Designing a minibinder for a PTS EIIA type-2 domain-containing protein

Target, a PTS EIIA type-2 domain-containing protein: MKLMNEDSVIFAEKQYTKRELFESVCNQLAKSRVLSDASEVVKQLLEREEISDTRIDDLIAMPHCESSAVIFPKIILVNCRKFPIFWDHDVMVTGIVFLFIPTSDSDEIKEIPHFVKKLADPNVTKELFESNNRTQFIADVHLFERR

Starting binder: MYEEIVEEIYERLEEAGETVDDEFFLETILWALDERLELVRSMRARGASEEEIEEVKRRVSEKIREAFRNAKQSSNQ

Structure prediction before any mutation:
Amino acid sequence: MKLMNEDSVIFAEKQYTKRELFESVCNQLAKSRVLSDASEVVKQLLEREEISDTRIDDLIAMPHCESSAVIFPKIILVNCRKFPIFWDHDVMVTGIVFLFIPTSDSDEIKEIPHFVKKLADPNVTKELFESNNRTQFIADVHLFERR
Amino acid sequence: MYEEIVEEIYERLEEAGETVDDEFFLETILWALDERLELVRSMRARGASEEEIEEVKRRVSEKIREAFRNAKQSSNQ
């Protein structure tokens, strides 16, 4: 998994709705050929969130999609501390971990579980999602991924 | 009917919270989120009240958070 790629790490510089964020992320991944159909993946993500949210902690959501429209496994990290995002009715999130999982098997998929398990450490998630600027956030992600 | 499904989700999440196997942990968390979704869809299709649906969602959601807490305690030292 290439978390060192600048495209995998987003520091939100404006207010997004949940839909706007999903569209922005999936459109970018389609341009890079990680997704074969951005609008289908957005639809799947939104339909999932409409029934049940994907929050894994009070302020952190983990939207995910396992789909044939995913060509390569991908993790996208979003720090939205400056512009928290409404995730459900009256709930805001400041950190988002996208998981894009292909239906075909590959060794790269195994890096996703390792990353998620490390997120269980609250000191790690605090450091990542309380970062105040993009450069610092990218640096923190590189240090986190190294281990 | 749906209580049996809730109990299966609980058992799998407890197991995931106690494992050091990263793949099993993630697979179980994602599976539990999917099962919660399918359970809600099934309950709604059978005419369950929104109150019943929200209670089931809350129960499963709290268990998922508990699984993360347990994994954190077992893997981070």

All structures and binding changes here are computed predictions, not measurements.

Binder L33, in helix 2, only grazes target R48, D53 and H64. What does L to I at position 33 do?

Prediction: The candidate is a poorer predicted binder than the starting design, which remains the baseline. No reliable complex emerges, possibly because isoleucine branches near the backbone and suits a helix less well.

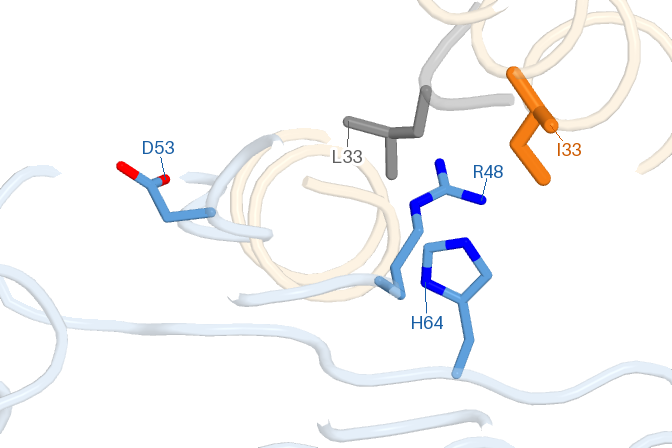
L to I at position 33, overlaid on the baseline pose, with the old side chain gray, the new one orange and target R48, D53 and H64 blue. The close-ups each come from a single predicted structure, whose polar contacts are dashed; some don't hold up in repeat predictions, and the text doesn't count them.

What about L to E at position 30, F to L at position 68 and A to Y at position 71? Binder L30 rests on target H64, F68 on target I56, V116 and A120, and A71 on target K117.

Prediction: Predicted affinity decreases, and the binder's placement is uncertain. Losing nonpolar bulk at positions 30 and 68 may contribute, but the effects cannot be separated.

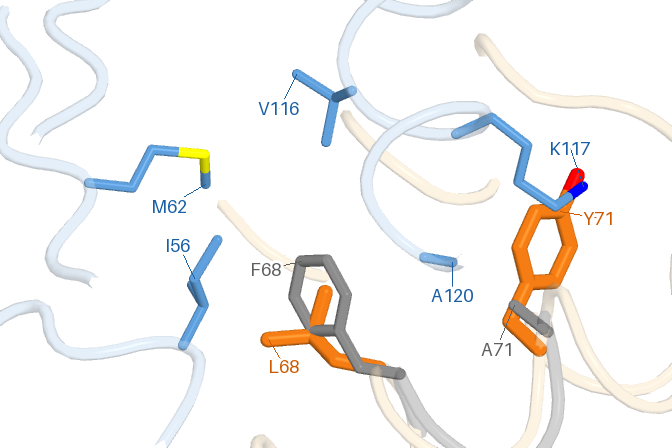
F to L at position 68 and A to Y at position 71, overlaid on the baseline pose near target I56, V116 and K117.

Binder D22 touches target P113, hydrogen-bonds to H114 and forms a salt bridge with K117, while binder E23 meets target K110 and P113. How do D to K at position 22 and E to Y at position 23 fare?

Prediction: They bring a predicted loss, with no dependable pose. Removing two acids and adding a lysine plausibly sits badly beside the target's lysines.

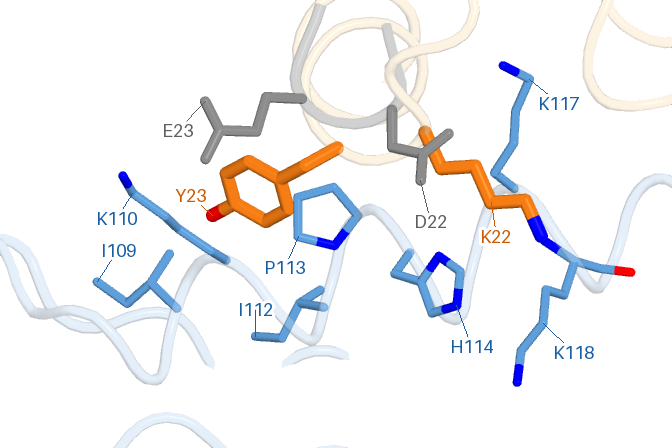
D to K at position 22 and E to Y at position 23, overlaid on the baseline pose near target K110, P113 and K117.

What follows from D to S at position 22, L to H at position 33 and F to L at position 68? Binder D22 pairs with target K117, L33 brushes target H64, and F68 covers target I56, V116 and A120.

Prediction: This is a poorer predicted binder. Without a trustworthy structure the cause is unclear, though leucine may again underfill the space at position 68.

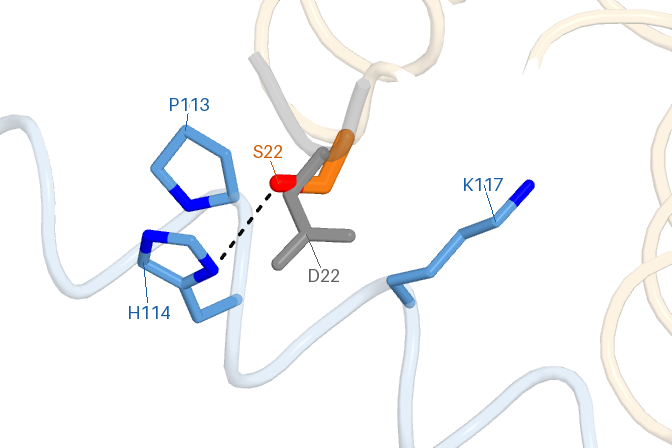
D to S at position 22, with target P113, H114 and K117.

Binder D21, in a loop, hardly reaches target K117. Does D to I at position 21 matter?

Prediction: Predicted affinity decreases, and docking becomes uncertain. So faint a contact explains little; aspartate may instead stabilize the start of helix 2.

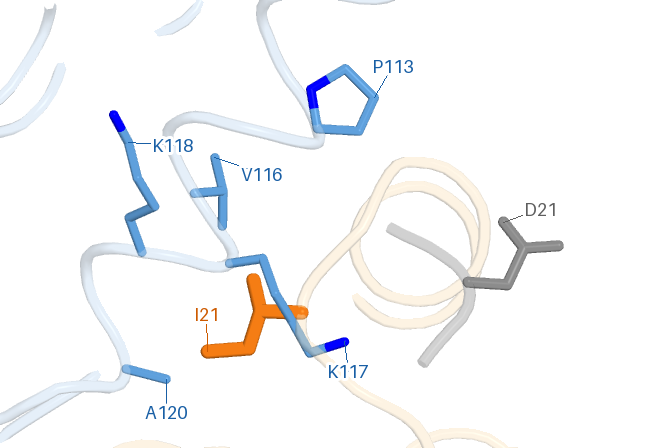
D to I at position 21, overlaid on the baseline pose near target P113 and K117.

Binder D22 and F25 both lie against target K117, and binder L33 skims target R48, D53 and H64. What comes of D to E at position 22, F to M at position 25 and L to N at position 33?

Prediction: The result is a predicted loss, without a reliable pose. Charge is preserved, so altered shape or asparagine's weak helix preference may be responsible.

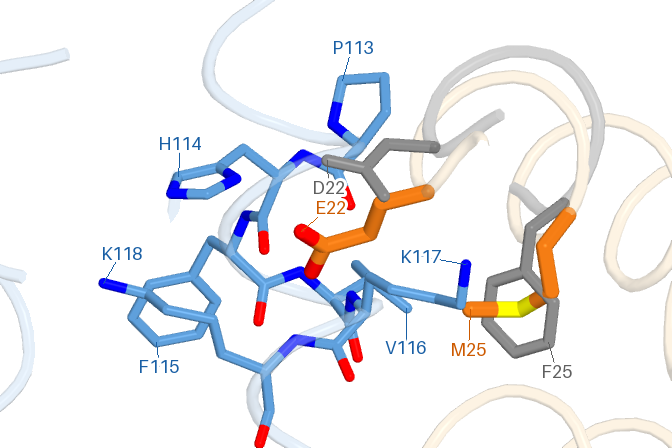
D to E at position 22 and F to M at position 25, overlaid on the baseline pose near target H114 and K117.

Binder F68, in helix 3, sits on target I56, V116 and A120. What happens with F to W at position 68?

Prediction: Predicted affinity increases, and this candidate becomes the baseline. W68 keeps those partners and reaches target M62, while binder R69 gains a salt bridge to target D58. The larger ring probably fills this hydrophobic patch more completely.

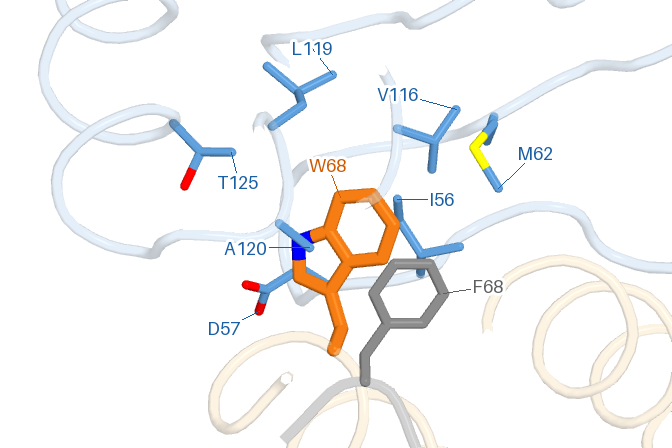
F to W at position 68, with target I56, M62, V116 and A120.

How do E to Q at position 23, L to S at position 30 and K to D at position 72 compare? Binder E23 touches target P113, L30 touches target H64, and K72 makes a backbone hydrogen bond with target K117.

Prediction: The predicted loss is large, and no convincing complex forms. Serine may forfeit leucine's packing, although either charge change could also matter.

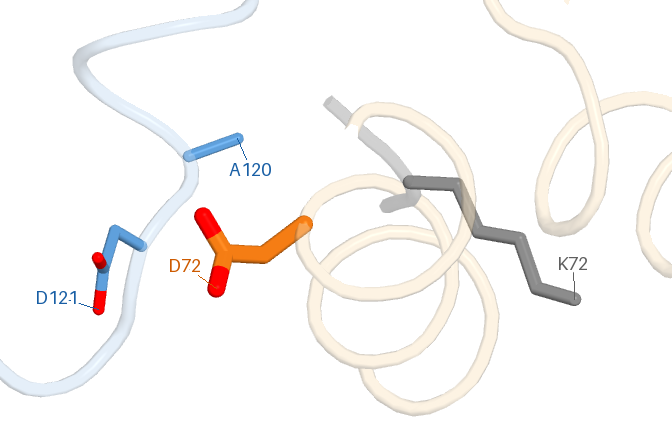
K to D at position 72, overlaid on the baseline pose near target A120 and D121.

Binder D22 and D34 form salt bridges with target K117 and R48 respectively, and binder L26 nestles against target I112, P113 and V116. What about D to Y at position 22, L to M at position 26 and D to Y at position 34?

Prediction: This is a far poorer predicted binder, with uncertain placement. Exchanging both charge pairs for bulky rings is one plausible cause.

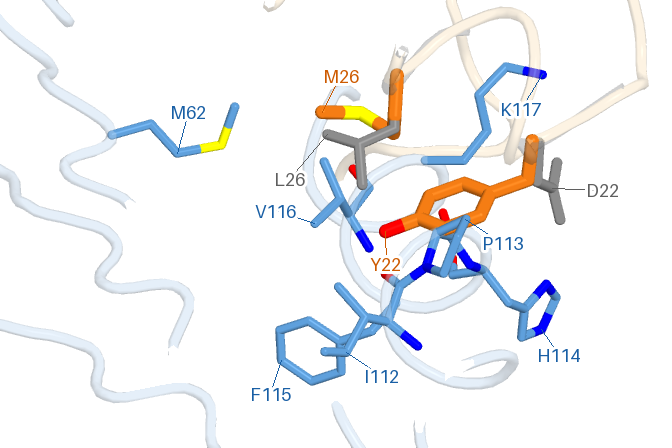
L to M at position 26 and D to Y at position 22, overlaid on the baseline pose near target I112, P113 and K117.

What is the effect of L to Y at position 30, L to F at position 37 and R to M at position 69? Binder L30 meets target H64, L37 meets target I51 and S52, and R69 pairs with target D57 and D58.

Prediction: Predicted affinity decreases sharply, leaving no dependable pose. The rings may crowd the helix 2 contact, and methionine cannot form arginine's salt bridges.

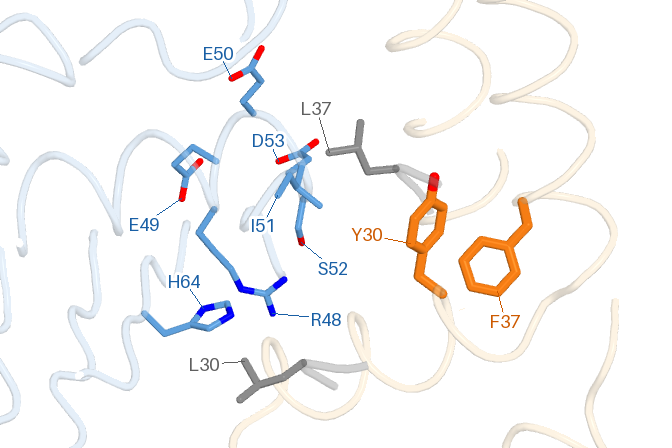
L to F at position 37 and L to Y at position 30, overlaid on the baseline pose near target I51, S52 and H64.

Binder F25 lies on target K117 and A120, and L26 on target I112, P113 and V116. How do F to N at position 25 and L to I at position 26 fare?

Prediction: They give a large predicted loss and an unreliable complex. Asparagine removes a broad nonpolar surface, and isoleucine may fit differently from leucine.

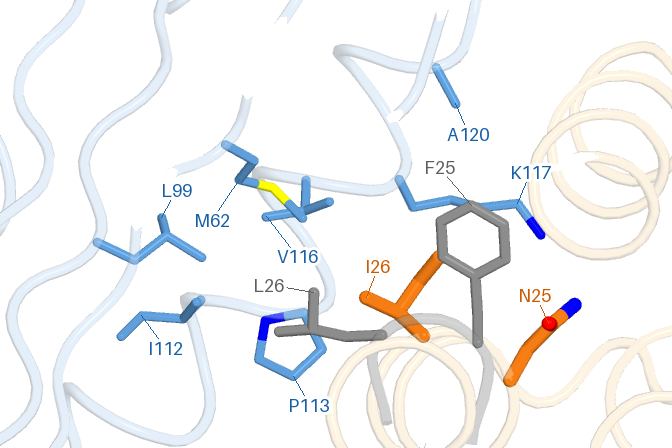
L to I at position 26 and F to N at position 25, with target I112, V116, K117 and A120.

Binder R65 touches target D57 and forms a salt bridge with D58. What does R to F at position 65 do?

Prediction: The candidate is a much poorer predicted binder and cannot be placed with confidence. In this sequence, the ring apparently fails to make up for the lost charge pair.

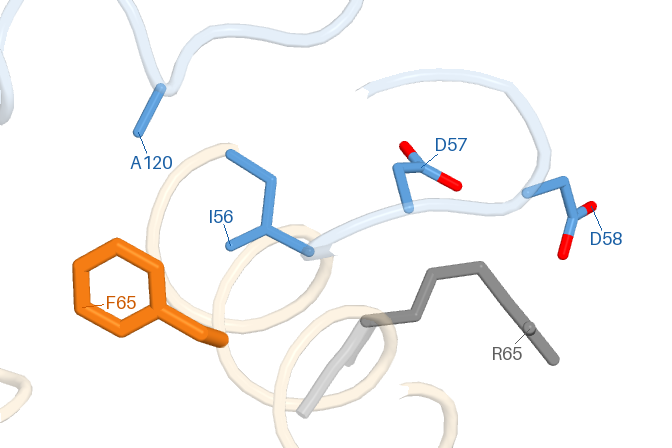
R to F at position 65, overlaid on the baseline pose near target I56, D57 and D58.

What follows from L to R at position 26 and R to L at position 36? Binder L26 contacts target I112, P113 and V116, while R36 bonds to both the backbone and the charged side chain of target D53.

Prediction: Predicted affinity decreases greatly, with no settled pose. Pushing a charge into the nonpolar patch at position 26 is a likely cause, though it is not tested alone.

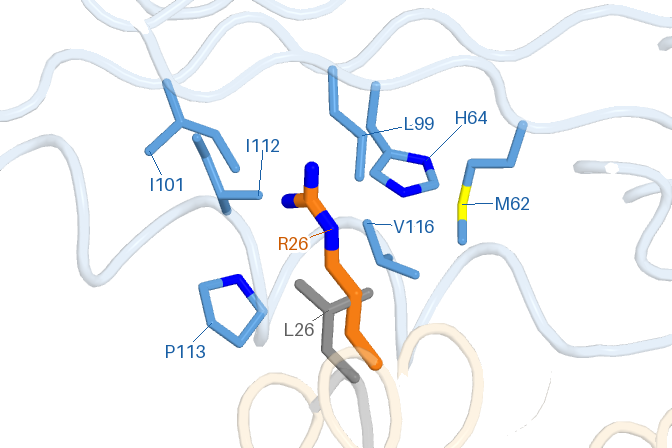
L to R at position 26, overlaid on the baseline pose near target L99, I112 and V116.

Binder L37 leans on target I51 and S52, whereas binder R44 has no lasting target contact. What comes of L to A at position 37 and R to K at position 44?

Prediction: A predicted gain carries both replacements into the baseline. A37 still touches target S52, but it and binder R41 lose contact with target I51. The contacts do not explain the gain; perhaps a smaller residue lets the helix settle more comfortably.

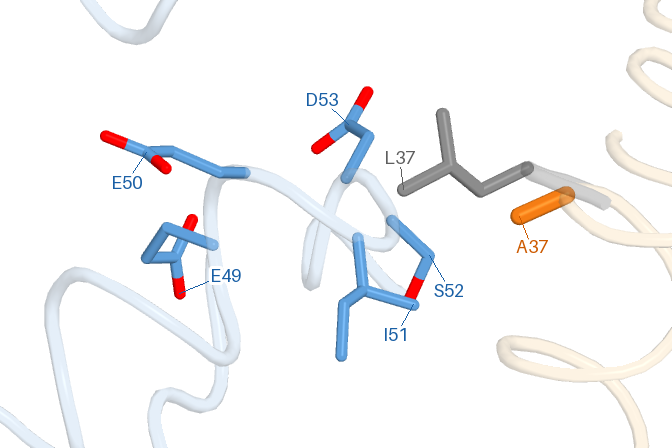
L to A at position 37, with target I51, S52 and D53.

What about Y to Q at position 10, D to P at position 22 and R to F at position 65? Binder Y10 makes no consistent target contact, D22 engages target P113, H114 and K117, and R65 meets target D57 and pairs with D58.

Prediction: This is a better predicted binder, and all three are kept. P22 retains the same neighbors without the polar bonds, and F65 spreads across target R55, I56, D57 and D58. Binder W68 reaches target L119, A37 picks up target I51, and L33 trades contact with target I56 for a backbone hydrogen bond to S52.

Since F65 alone gives a large predicted loss, its effect seems to depend on the replacements made alongside it or just before. Proline may help by stiffening the start of helix 2.

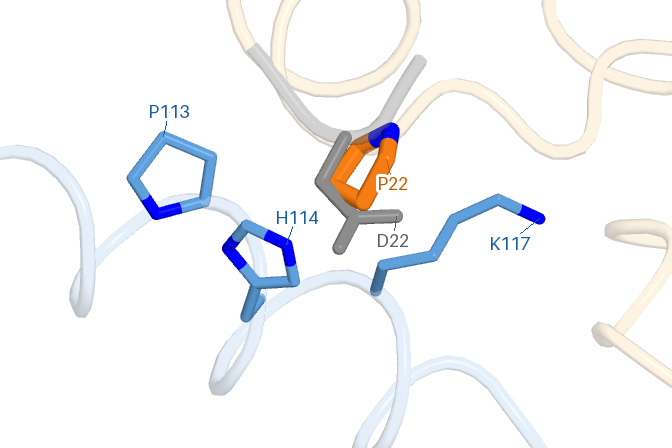
D to P at position 22, with target P113, H114 and K117.

Binder P22 rests on target P113, H114 and K117, L30 meets target H64, and Q73 hydrogen-bonds to the target backbone at K117 and A120. How do P to F at position 22, L to F at position 30 and Q to N at position 73 compare?

Prediction: A large predicted loss follows, with placement unresolved. The rings may be too bulky, and asparagine too short to reach the backbone.

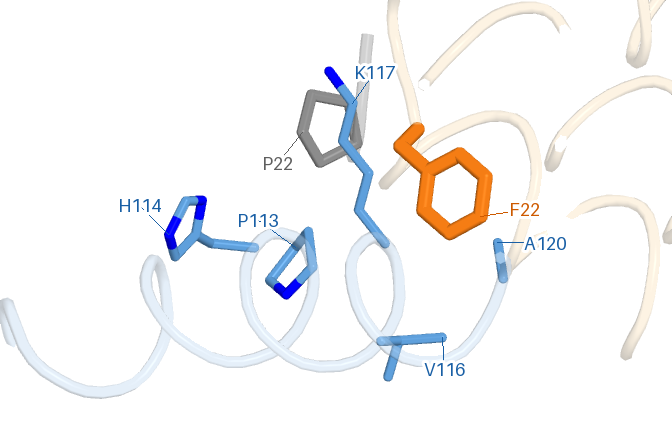
P to F at position 22, with target P113, H114 and K117.

What if the replacements are P to N at position 22, L to S at position 30 and Q to K at position 73? The same contacts are involved, around target P113, H64 and the K117 backbone.

Prediction: Predicted affinity decreases steeply, and no credible pose appears. Small polar residues may give up the packing that binder P22 and L30 provide.

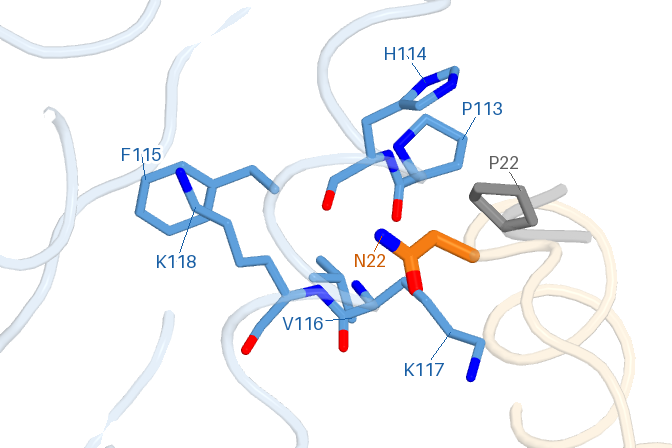
P to N at position 22, overlaid on the baseline pose near target P113, H114 and K117.

Binder R36 hydrogen-bonds to the backbone of target D53. What happens with R to Q at position 36?

Prediction: Predicted affinity increases, and the replacement is kept. Q36 lies against target S52, binder L30 gains target L99, and binder L33 meets target H64 while its backbone hydrogen bond moves from S52 to R48. Binder L26 and A37 lose target L99 and S52 respectively. The shorter, neutral side chain may let helix 2 seat differently.

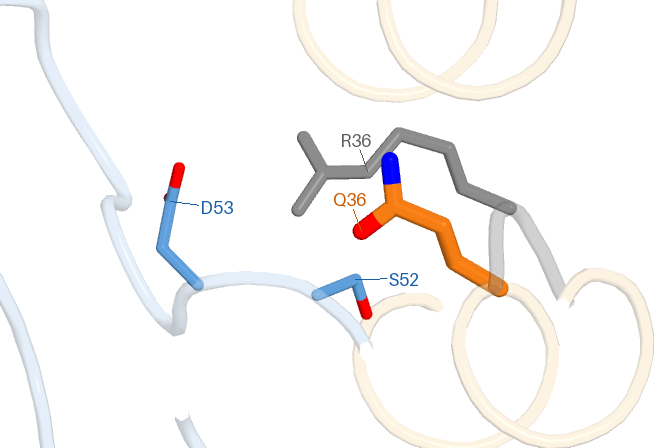
R to Q at position 36, with target S52 and D53.

This candidate is the best overall, a far better predicted binder than the start. It carries Q10, P22, Q36, A37, K44, F65 and W68: MYEEIVEEIQERLEEAGETVDPEFFLETILWALDEQAELVRSMKARGASEEEIEEVKRRVSEKIFEAWRNAKQSSNQ

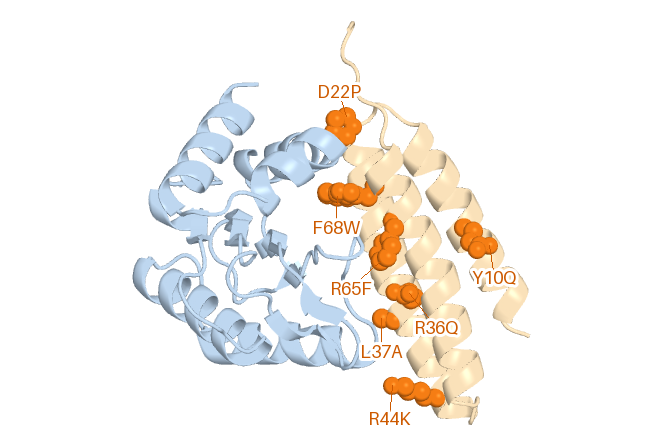
The final complex, with the target pale blue, the binder pale orange and side chains that differ from the start as orange spheres.

What does this target want from a binder? The predictions favor a nonpolar core on helices 2 and 3. A large aromatic at position 68, tryptophan here, covers target I56, M62, V116, L119 and A120. Binder F25 lies on target K117 and A120, L26 on target I112, P113 and V116, and L30 and L33 on target H64.

Around that core, they favor neutral Q36 beside target S52 and, in the combinations tried, compact P22 by target P113, small A37 by target I51 and aromatic F65 over the target loop from R55 to D58. Acidic D34 and basic R69 on the binder pair with target R48 and D57, while binder K72 and Q73 hydrogen-bond to target K117.

The predictions argue against isoleucine at position 21 or 33, and against F65 without the accompanying replacements. Shrinking position 68, replacing F25, L26 or L30, and putting a bulky aromatic at position 22 also look best avoided, although that evidence comes only from combined replacements.